# A nanobody against a Spirosoma DUF2442 protein

An arginine projects from a loop of the target, a DUF2442 domain-containing protein from Spirosoma. It borders a site that combines hydrophobic side chains on a helix and neighbouring strands with several acidic residues.

Target sequence: MTSLENNIVDKPATDPVDQLILERGLRIKQLFFSVEMDRMLILLTNGNVLNLRLSQYERLKNATSVQLLQYSLIGNGIAVSWDELDEDLSLKGFIKQAALTNAVRQLEVAV

Starting nanobody (VHH): DVQLVESGGGLVQAGGSLRVSCAASGRTLRDYAMGWFRQAPGKEREFVAAILWRFNETYYADSVKGRFTISRDSAKNTVYLQMNSLKPEDTAVYYCAAGRLDDVGLPSEPGQYAYWGQGTQVTVSS

Backbone model:
């Protein structure tokens, strides 16, 4: 993941992800995994679900189901940590990854 | 116990730049949110920027987005606020704050930060 927030002097009118988190209080409620299907599902407090691939996360892709279930929610779900996997991921990061994946898929669709 | 010391305040002309720093001591900041708040005379303290140390993830008030950058230096246990394109309305005392990530559910809320610095004065002349 490339850090965009510290390297760019840019003035967007609104950052909708920041609004969701800061103004609307959007949080991670729970995570679900399927190692066999290479899936991580992020249930959010507004009922929506982010669908991500475990293989996109270097320290999660080879983890067992037991290891994946040993996560902790940080800040009431603003982030998640796997201490044994040395992985820390934020809700903002999950949203950006999901949006990037969808954008790339749309660009790759031919006929 | 976390102790915070701000520095780098001063007088600057409108349109100029200034960098304020917040050195932390007592504990590592891995499990902390760090925030900058400011208070102008006669006004309530307002949120400026925050960083979630573990994730290097930043949040900004709309009034400073695009002009201010919060950053961290883990080796120096220090948080910075780079302020560009300064305006007279940015004049205030700038406070550094720290709170545990488990306690800071809303980074813009000052009541969720347990530790505060003494503040550093920033004055922007027209």
């Amino acid at each position: 993941m490339t850090s965009l927030e510290n390297n760019i002097v840019d003035k967007p009118a609104t950052d909708p992800v920041d609004q969701l988190i800061l103004e609307r209080g959007l949080r991670i409620k729970q995570l679900f995994f399927s190692v066999e299907m290479d899936r991580m599902l992020i249930l959010l407090t507004n009922g929506n679900v982010l669908n991500l691939r475990l293989s996109q996360y270097e320290r999660l892709k080879n983890a067992t189901s037991v290891q994946l279930l040993q996560y902790s929610l940080i800040g009431n779900g603003i982030a998640v940590s796997w201490d044994e996997l040395d992985e820390d991921l934020s809700l903002k990061g999950f949203i950006k990854q999901a949006a990037l994946t969808n954008a790339v898929r749309q660009l790759e669709v031919a006929v | 116990d976390v102790q915070l010391v701000e520095s780098g305040g001063g007088l600057v002309q409108a349109g100029g730049s200034l960098r304020v720093s917040c050195a932390a001591s007592g504990r590592t900041l891995r499990d902390y949110a760090m925030g900058w708040f400011r208070q102008a005379p006669g006004k309530e303290r307002e949120f400026v920027a925050a960083i979630l140390w573990r994730f290097n993830e930043t949040y900004y008030a709309d009034s400073v987005k695009g002009r201010f950058t919060i950053s961290r230096d883990s080796a120096k246990n220090t948080v910075y606020l780079q302020m560009n394109s300064l305006k007279p309305e940015d004049t205030a005392v700038y406070y550094c704050a720290a709170g545990r990530l488990d306690d800071v559910g809303l980074p813009s809320e000052p009541g969720q930060y347990a530790y505060w610095g003494q503040g550093t004065q920033v004055t922007v002349s027209s």

All structures and binding effects here are computed rather than measured, so they may be mistaken. Numbering is sequential along each chain, not an antibody scheme. Every substitution is in the binder, and each candidate is built on and compared with the running best.

## CDR2 and the target's strands

The arginine 54 to lysine substitution enhances predicted affinity. The arginine forms salt bridges with the target's Asp83 and Asp88 and a hydrogen bond with Ser81, whereas lysine holds only Asp88. Elsewhere, binder Tyr59 gains contact with target Lys92, and binder Leu101 leaves target Ile74. These contacts do not readily explain the gain. Lys54 is carried forward.

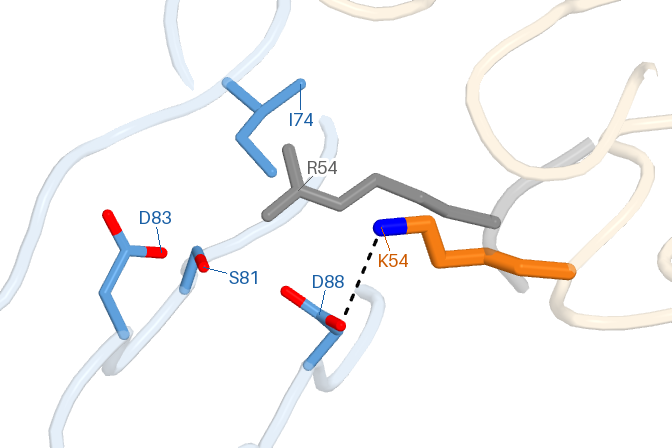
Arginine 54 to lysine near target Ser81, Asp83 and Asp88, with the old side chain gray, the new one orange and target residues blue. Here and below, any dashes link polar atoms that lie close in one sampled model; the discussion ignores those that don't recur across predictions.

Introducing glutamate 57 to aspartate with leucine 106 to glutamate is expected to raise binding greatly. Like glutamate, the shorter Asp57 hydrogen-bonds to the target's Ser90 and rests against Lys92. In CDR3, position 106 trades hydrophobic contact with target Leu22 for a salt bridge with Arg27. Either substitution could account for the gain, and both join the running best.

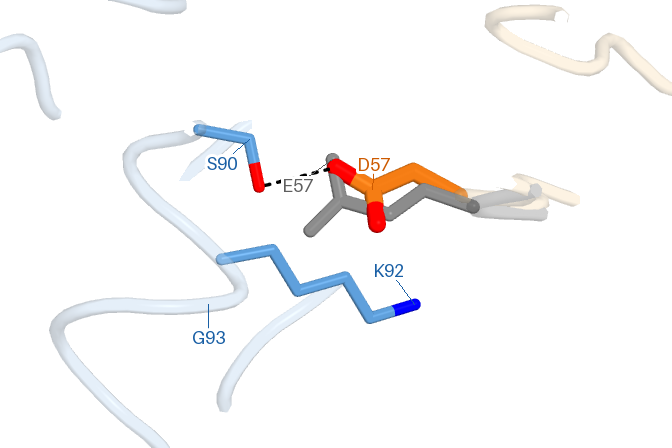
Glutamate 57 to aspartate beside target Ser90 and Lys92.

With aspartate 57 to asparagine and tyrosine 59 to tryptophan, the binder is predicted to underperform the running best badly. No reliable pose emerges. In the running best, Tyr59 nestles among the target's Asp18, Ile21, Leu22 and Lys92. Tryptophan may be too bulky there, while asparagine removes a negative charge beside Lys92.

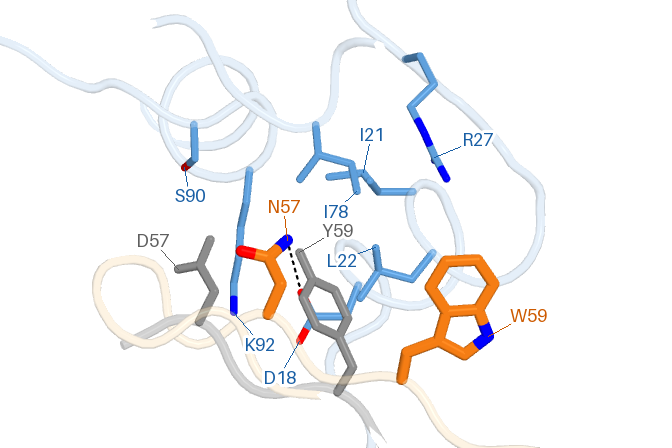
Tyrosine 59 to tryptophan and aspartate 57 to asparagine, with target Asp18, Ile21, Leu22, Ser90 and Lys92.

The phenylalanine 55 to tryptophan and aspartate 57 to threonine substitutions sharply reduce predicted affinity. The binder cannot be placed with confidence. Phe55 normally lies across the target's Ala79, Asp88, Leu89 and Ser90, where a larger ring may fit poorly. Threonine also lacks aspartate's charge, so the cause is unresolved.

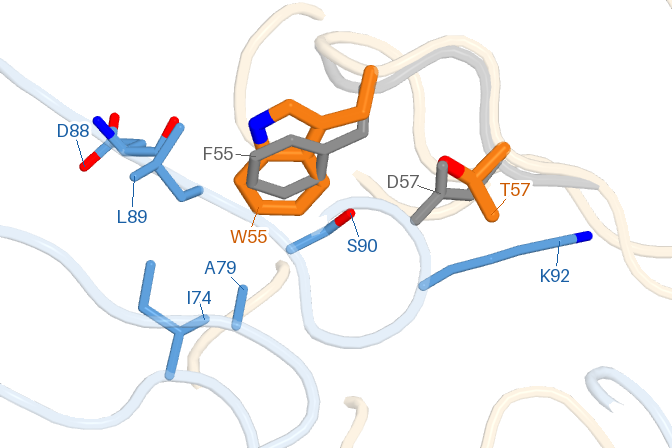
Phenylalanine 55 to tryptophan and aspartate 57 to threonine, laid onto the earlier design's pose near target Ala79, Leu89, Ser90 and Lys92.

Introducing aspartate 57 to glutamate with aspartate 102 to serine is expected to lower binding steeply. Glu57 still reaches the target's Ser90 and Lys92, and position 102 only grazes Ile74 and Gly75 either way. Binder Tyr59 does lose its contact with Lys92, so the longer glutamate may disturb that arrangement.

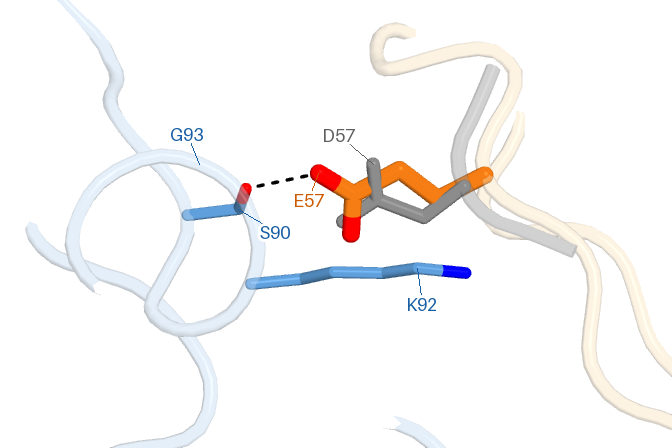
Aspartate 57 to glutamate beside target Ser90 and Lys92.

## The target's Gly75 loop and Leu22 helix

With glycine 105 to proline and serine 108 to leucine, the binder is predicted to outperform the running best. Proline keeps the backbone hydrogen bond to the target's Arg27, adds contact with Gly75 and Asn76, and may stiffen CDR3. Where serine only skims target Leu22, leucine settles against both Leu22 and Glu23. Binder Asp102 also gains a hydrogen bond to the Gly75 backbone. The pair shares the credit and is carried forward.

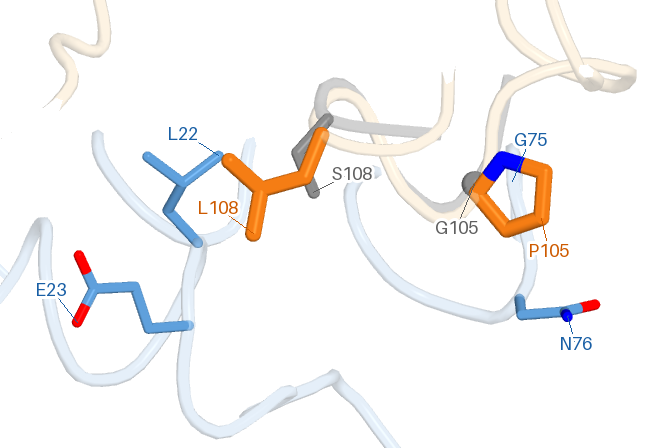
Glycine 105 to proline and serine 108 to leucine, with target Leu22, Glu23, Gly75 and Asn76.

The tyrosine 59 to isoleucine and glutamate 106 to valine substitutions greatly reduce predicted affinity. No dependable pose is found. Isoleucine is hydrophobic but lacks the broad ring that meets the target's Ile21 and Leu22, and valine cannot form a salt bridge with Arg27. Either loss could matter.

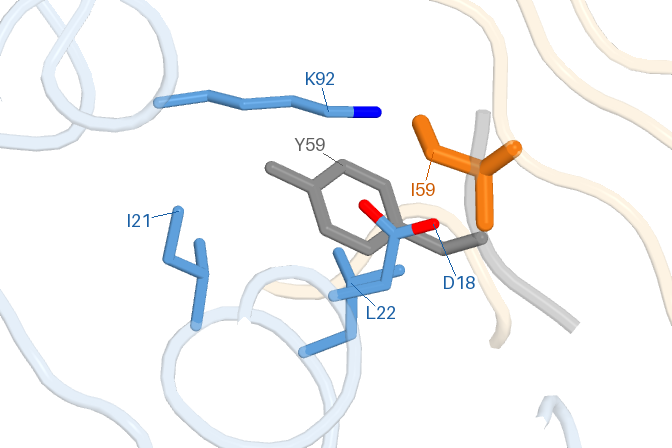
Tyrosine 59 to isoleucine among target Asp18, Ile21, Leu22 and Lys92.

Introducing aspartate 57 to asparagine with proline 105 to tyrosine is expected to lower binding markedly. Tyr105 keeps proline's contacts, and Asn57 still hydrogen-bonds to the target's Ser90 but leaves Lys92. The pose shifts, separating binder Tyr59 from target Asp18, Asp102 from the Gly75 backbone, and Leu108 from Glu23. Lost charge or lost loop rigidity could be responsible.

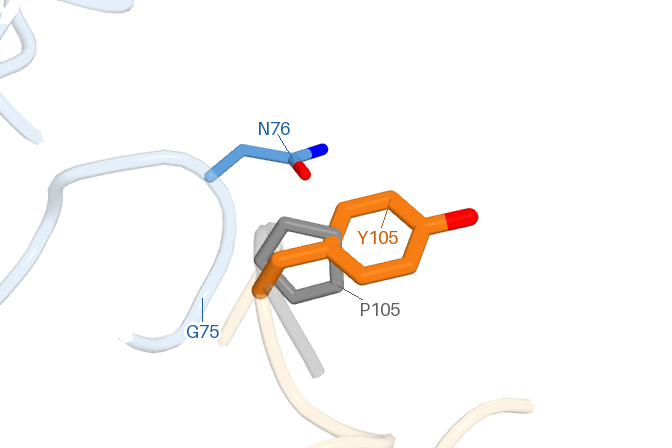
Proline 105 to tyrosine beside target Gly75 and Asn76.

With tyrosine 59 to histidine and aspartate 102 to threonine, the binder is predicted to fall far short of the running best. Its placement becomes uncertain. Histidine offers a smaller, more polar ring to the target's Ile21 and Leu22, and threonine may not reproduce aspartate's hydrogen bond to Gly75.

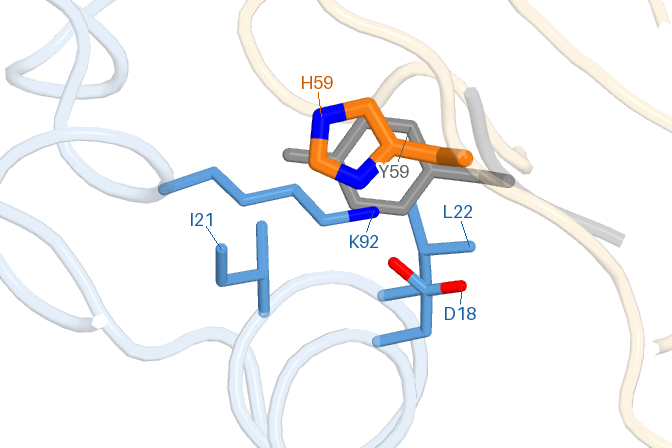
Tyrosine 59 to histidine among target Asp18, Ile21, Leu22 and Lys92.

## Around the three CDRs

The lysine 54 to tyrosine and phenylalanine 55 to serine substitutions severely reduce predicted affinity. The model settles on no convincing pose. Tyrosine cannot replace the salt bridge to the target's Asp88, and serine is too small to cover Ala79 and Leu89. Moving the aromatic ring along by one position apparently does not compensate.

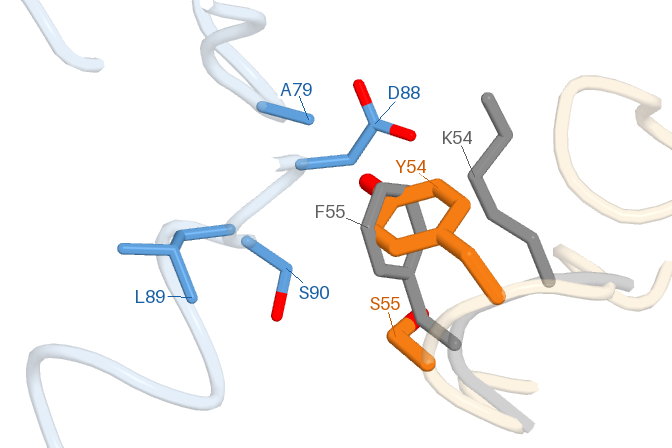
Lysine 54 to tyrosine and phenylalanine 55 to serine, with target Ala79, Asp88, Leu89 and Ser90.

Introducing glycine 111 to serine is expected to leave binding intact. Neither residue makes lasting contact with the target, and CDR3 seems to accommodate the small side chain. The running best keeps glycine.

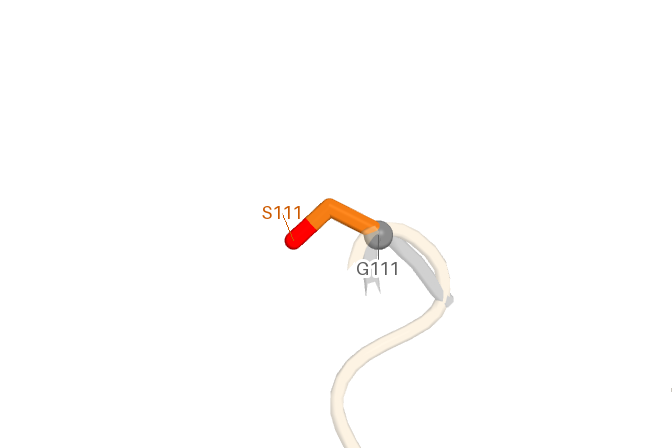
Glycine 111 to serine, with no target residue close enough to draw.

With methionine 34 to valine, the binder is predicted to perform like the running best. This CDR1 position does not engage the target with either side chain, which probably explains the indifference. Methionine stays.

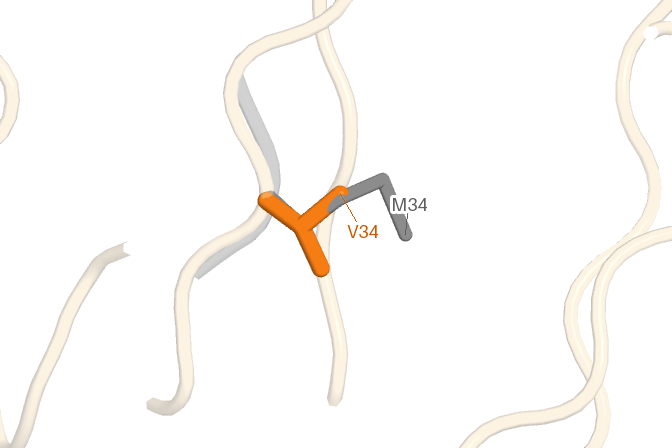
Methionine 34 to valine, with no target residue in drawing range.

## The target's Ile21, Ile74 and Lys92

The tyrosine 59 to threonine and leucine 101 to isoleucine substitutions strongly reduce predicted affinity. The pose is unreliable. Leu101 only brushes the target's Ile74 and Gly75, and isoleucine keeps its hydrophobic character. Losing the tyrosine ring against Ile21 and Leu22 is the likelier cause, though it is not isolated.

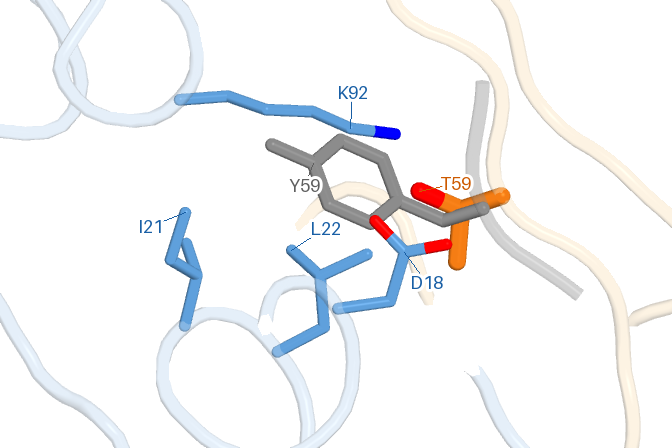
Tyrosine 59 to threonine among target Asp18, Ile21, Leu22 and Lys92.

Introducing aspartate 57 to proline with tyrosine 59 to glutamine is expected to lower binding drastically. No trustworthy complex results. Proline has no side-chain group to bond with the target's Ser90 and may distort CDR2, while flexible, polar glutamine seems a poor partner for Ile21 and Leu22.

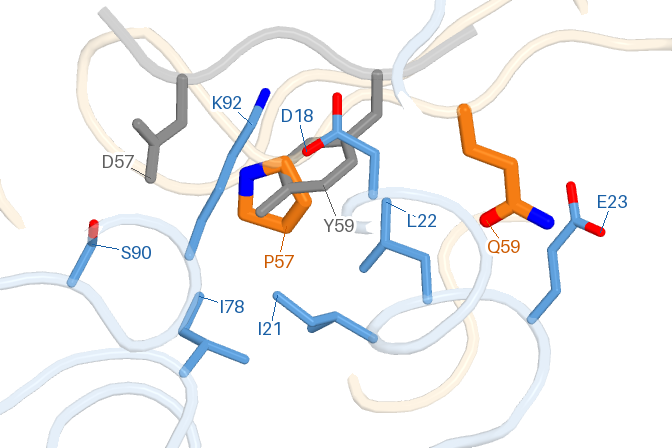
Tyrosine 59 to glutamine and aspartate 57 to proline, with target Ile21, Leu22, Ser90 and Lys92.

With leucine 101 to glutamate, the binder is predicted to trail the running best by a wide margin. Glutamate actually makes firmer contact with the target's Ile74 than leucine does. A charge pressed against a hydrophobic side chain probably gives up water without gaining a partner, so more contact need not help.

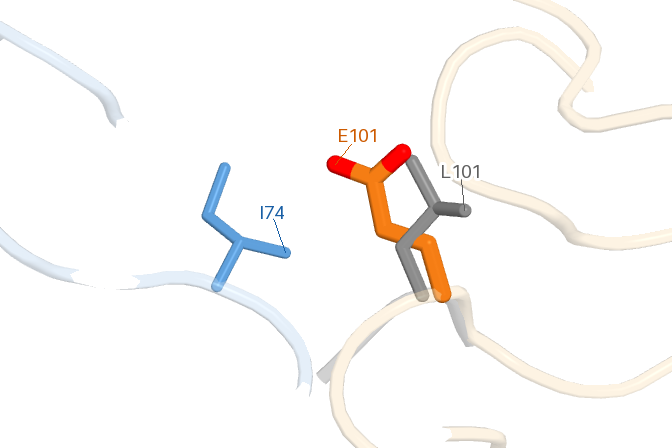
Leucine 101 to glutamate beside target Ile74.

The threonine 58 to tyrosine substitution reduces predicted affinity. The hydrogen bond to the target's Lys92 comes from the binder's backbone and survives. The ring adds no steady contact, and the reason for the decline is unclear.

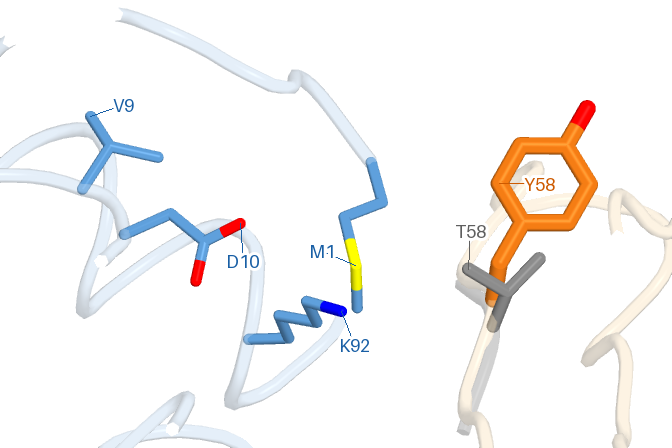
Threonine 58 to tyrosine, with target Met1, Val9, Asp10 and Lys92.

Introducing phenylalanine 55 to threonine is expected to lower binding sharply. This substitution alone leaves the binder without a well-defined pose. The ring's coverage of the target's Ala79, Asp88, Leu89 and Ser90 therefore appears to be an anchor that a small polar side chain cannot supply.

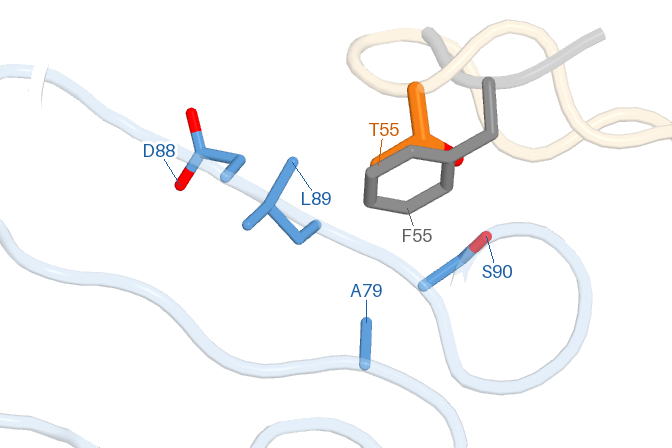
Phenylalanine 55 to threonine, with target Ala79, Asp88, Leu89 and Ser90.

With aspartate 102 to serine, the binder is predicted to match the running best. Serine gives up the hydrogen bond to the target's Gly75 and merely grazes Ile74 and Gly75, so that bond seems dispensable. This points to Glu57 as the problem when the two were paired earlier, although CDR3 has changed since. Asp102 stays.

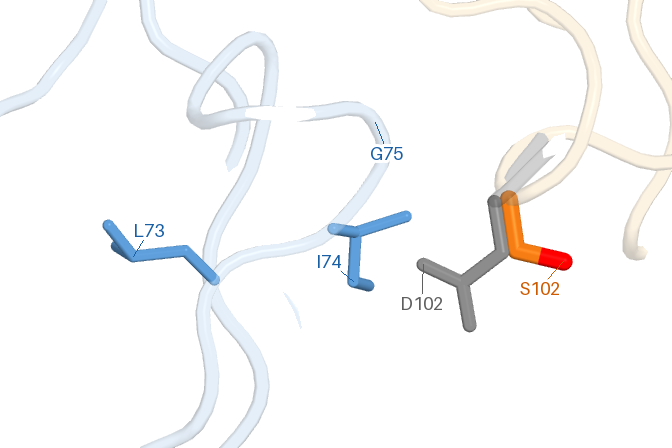
Aspartate 102 to serine near target Leu73, Ile74 and Gly75.

## What this target asks of a binder

The best design carries Lys54, Asp57, Pro105, Glu106 and Leu108. Its interface is modelled with confidence, and it is predicted to bind far better than the starting nanobody.

Final sequence: DVQLVESGGGLVQAGGSLRVSCAASGRTLRDYAMGWFRQAPGKEREFVAAILWKFNDTYYADSVKGRFTISRDSAKNTVYLQMNSLKPEDTAVYYCAAGRLDDVPEPLEPGQYAYWGQGTQVTVSS

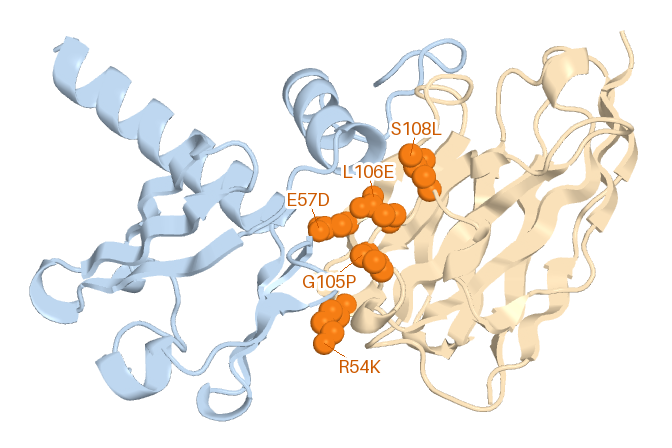
The whole final complex, with the target pale blue, the binder pale orange and side chains that differ from the start as orange spheres.

In CDR2, the predictions favor phenylalanine at 55 over the target's Ala79 and Leu89, lysine at 54 facing Asp88, and a short acid at 57 beside Ser90 and Lys92. They also favor tyrosine at 59 against Ile21 and Leu22, though every replacement there came with another substitution.

In CDR3, they favor proline at 105 against the target's Gly75 loop, glutamate at 106 facing Arg27, and leucine at 108 joining binder Pro107 on Leu22. Each of these gains comes from a paired substitution.

Binder positions 34, 102 and 111 tolerate the modest single changes tried. The predictions argue against a small polar residue at 55, a bulky ring at 58, a negative charge at 101 and, less directly, lengthening or neutralizing Asp57.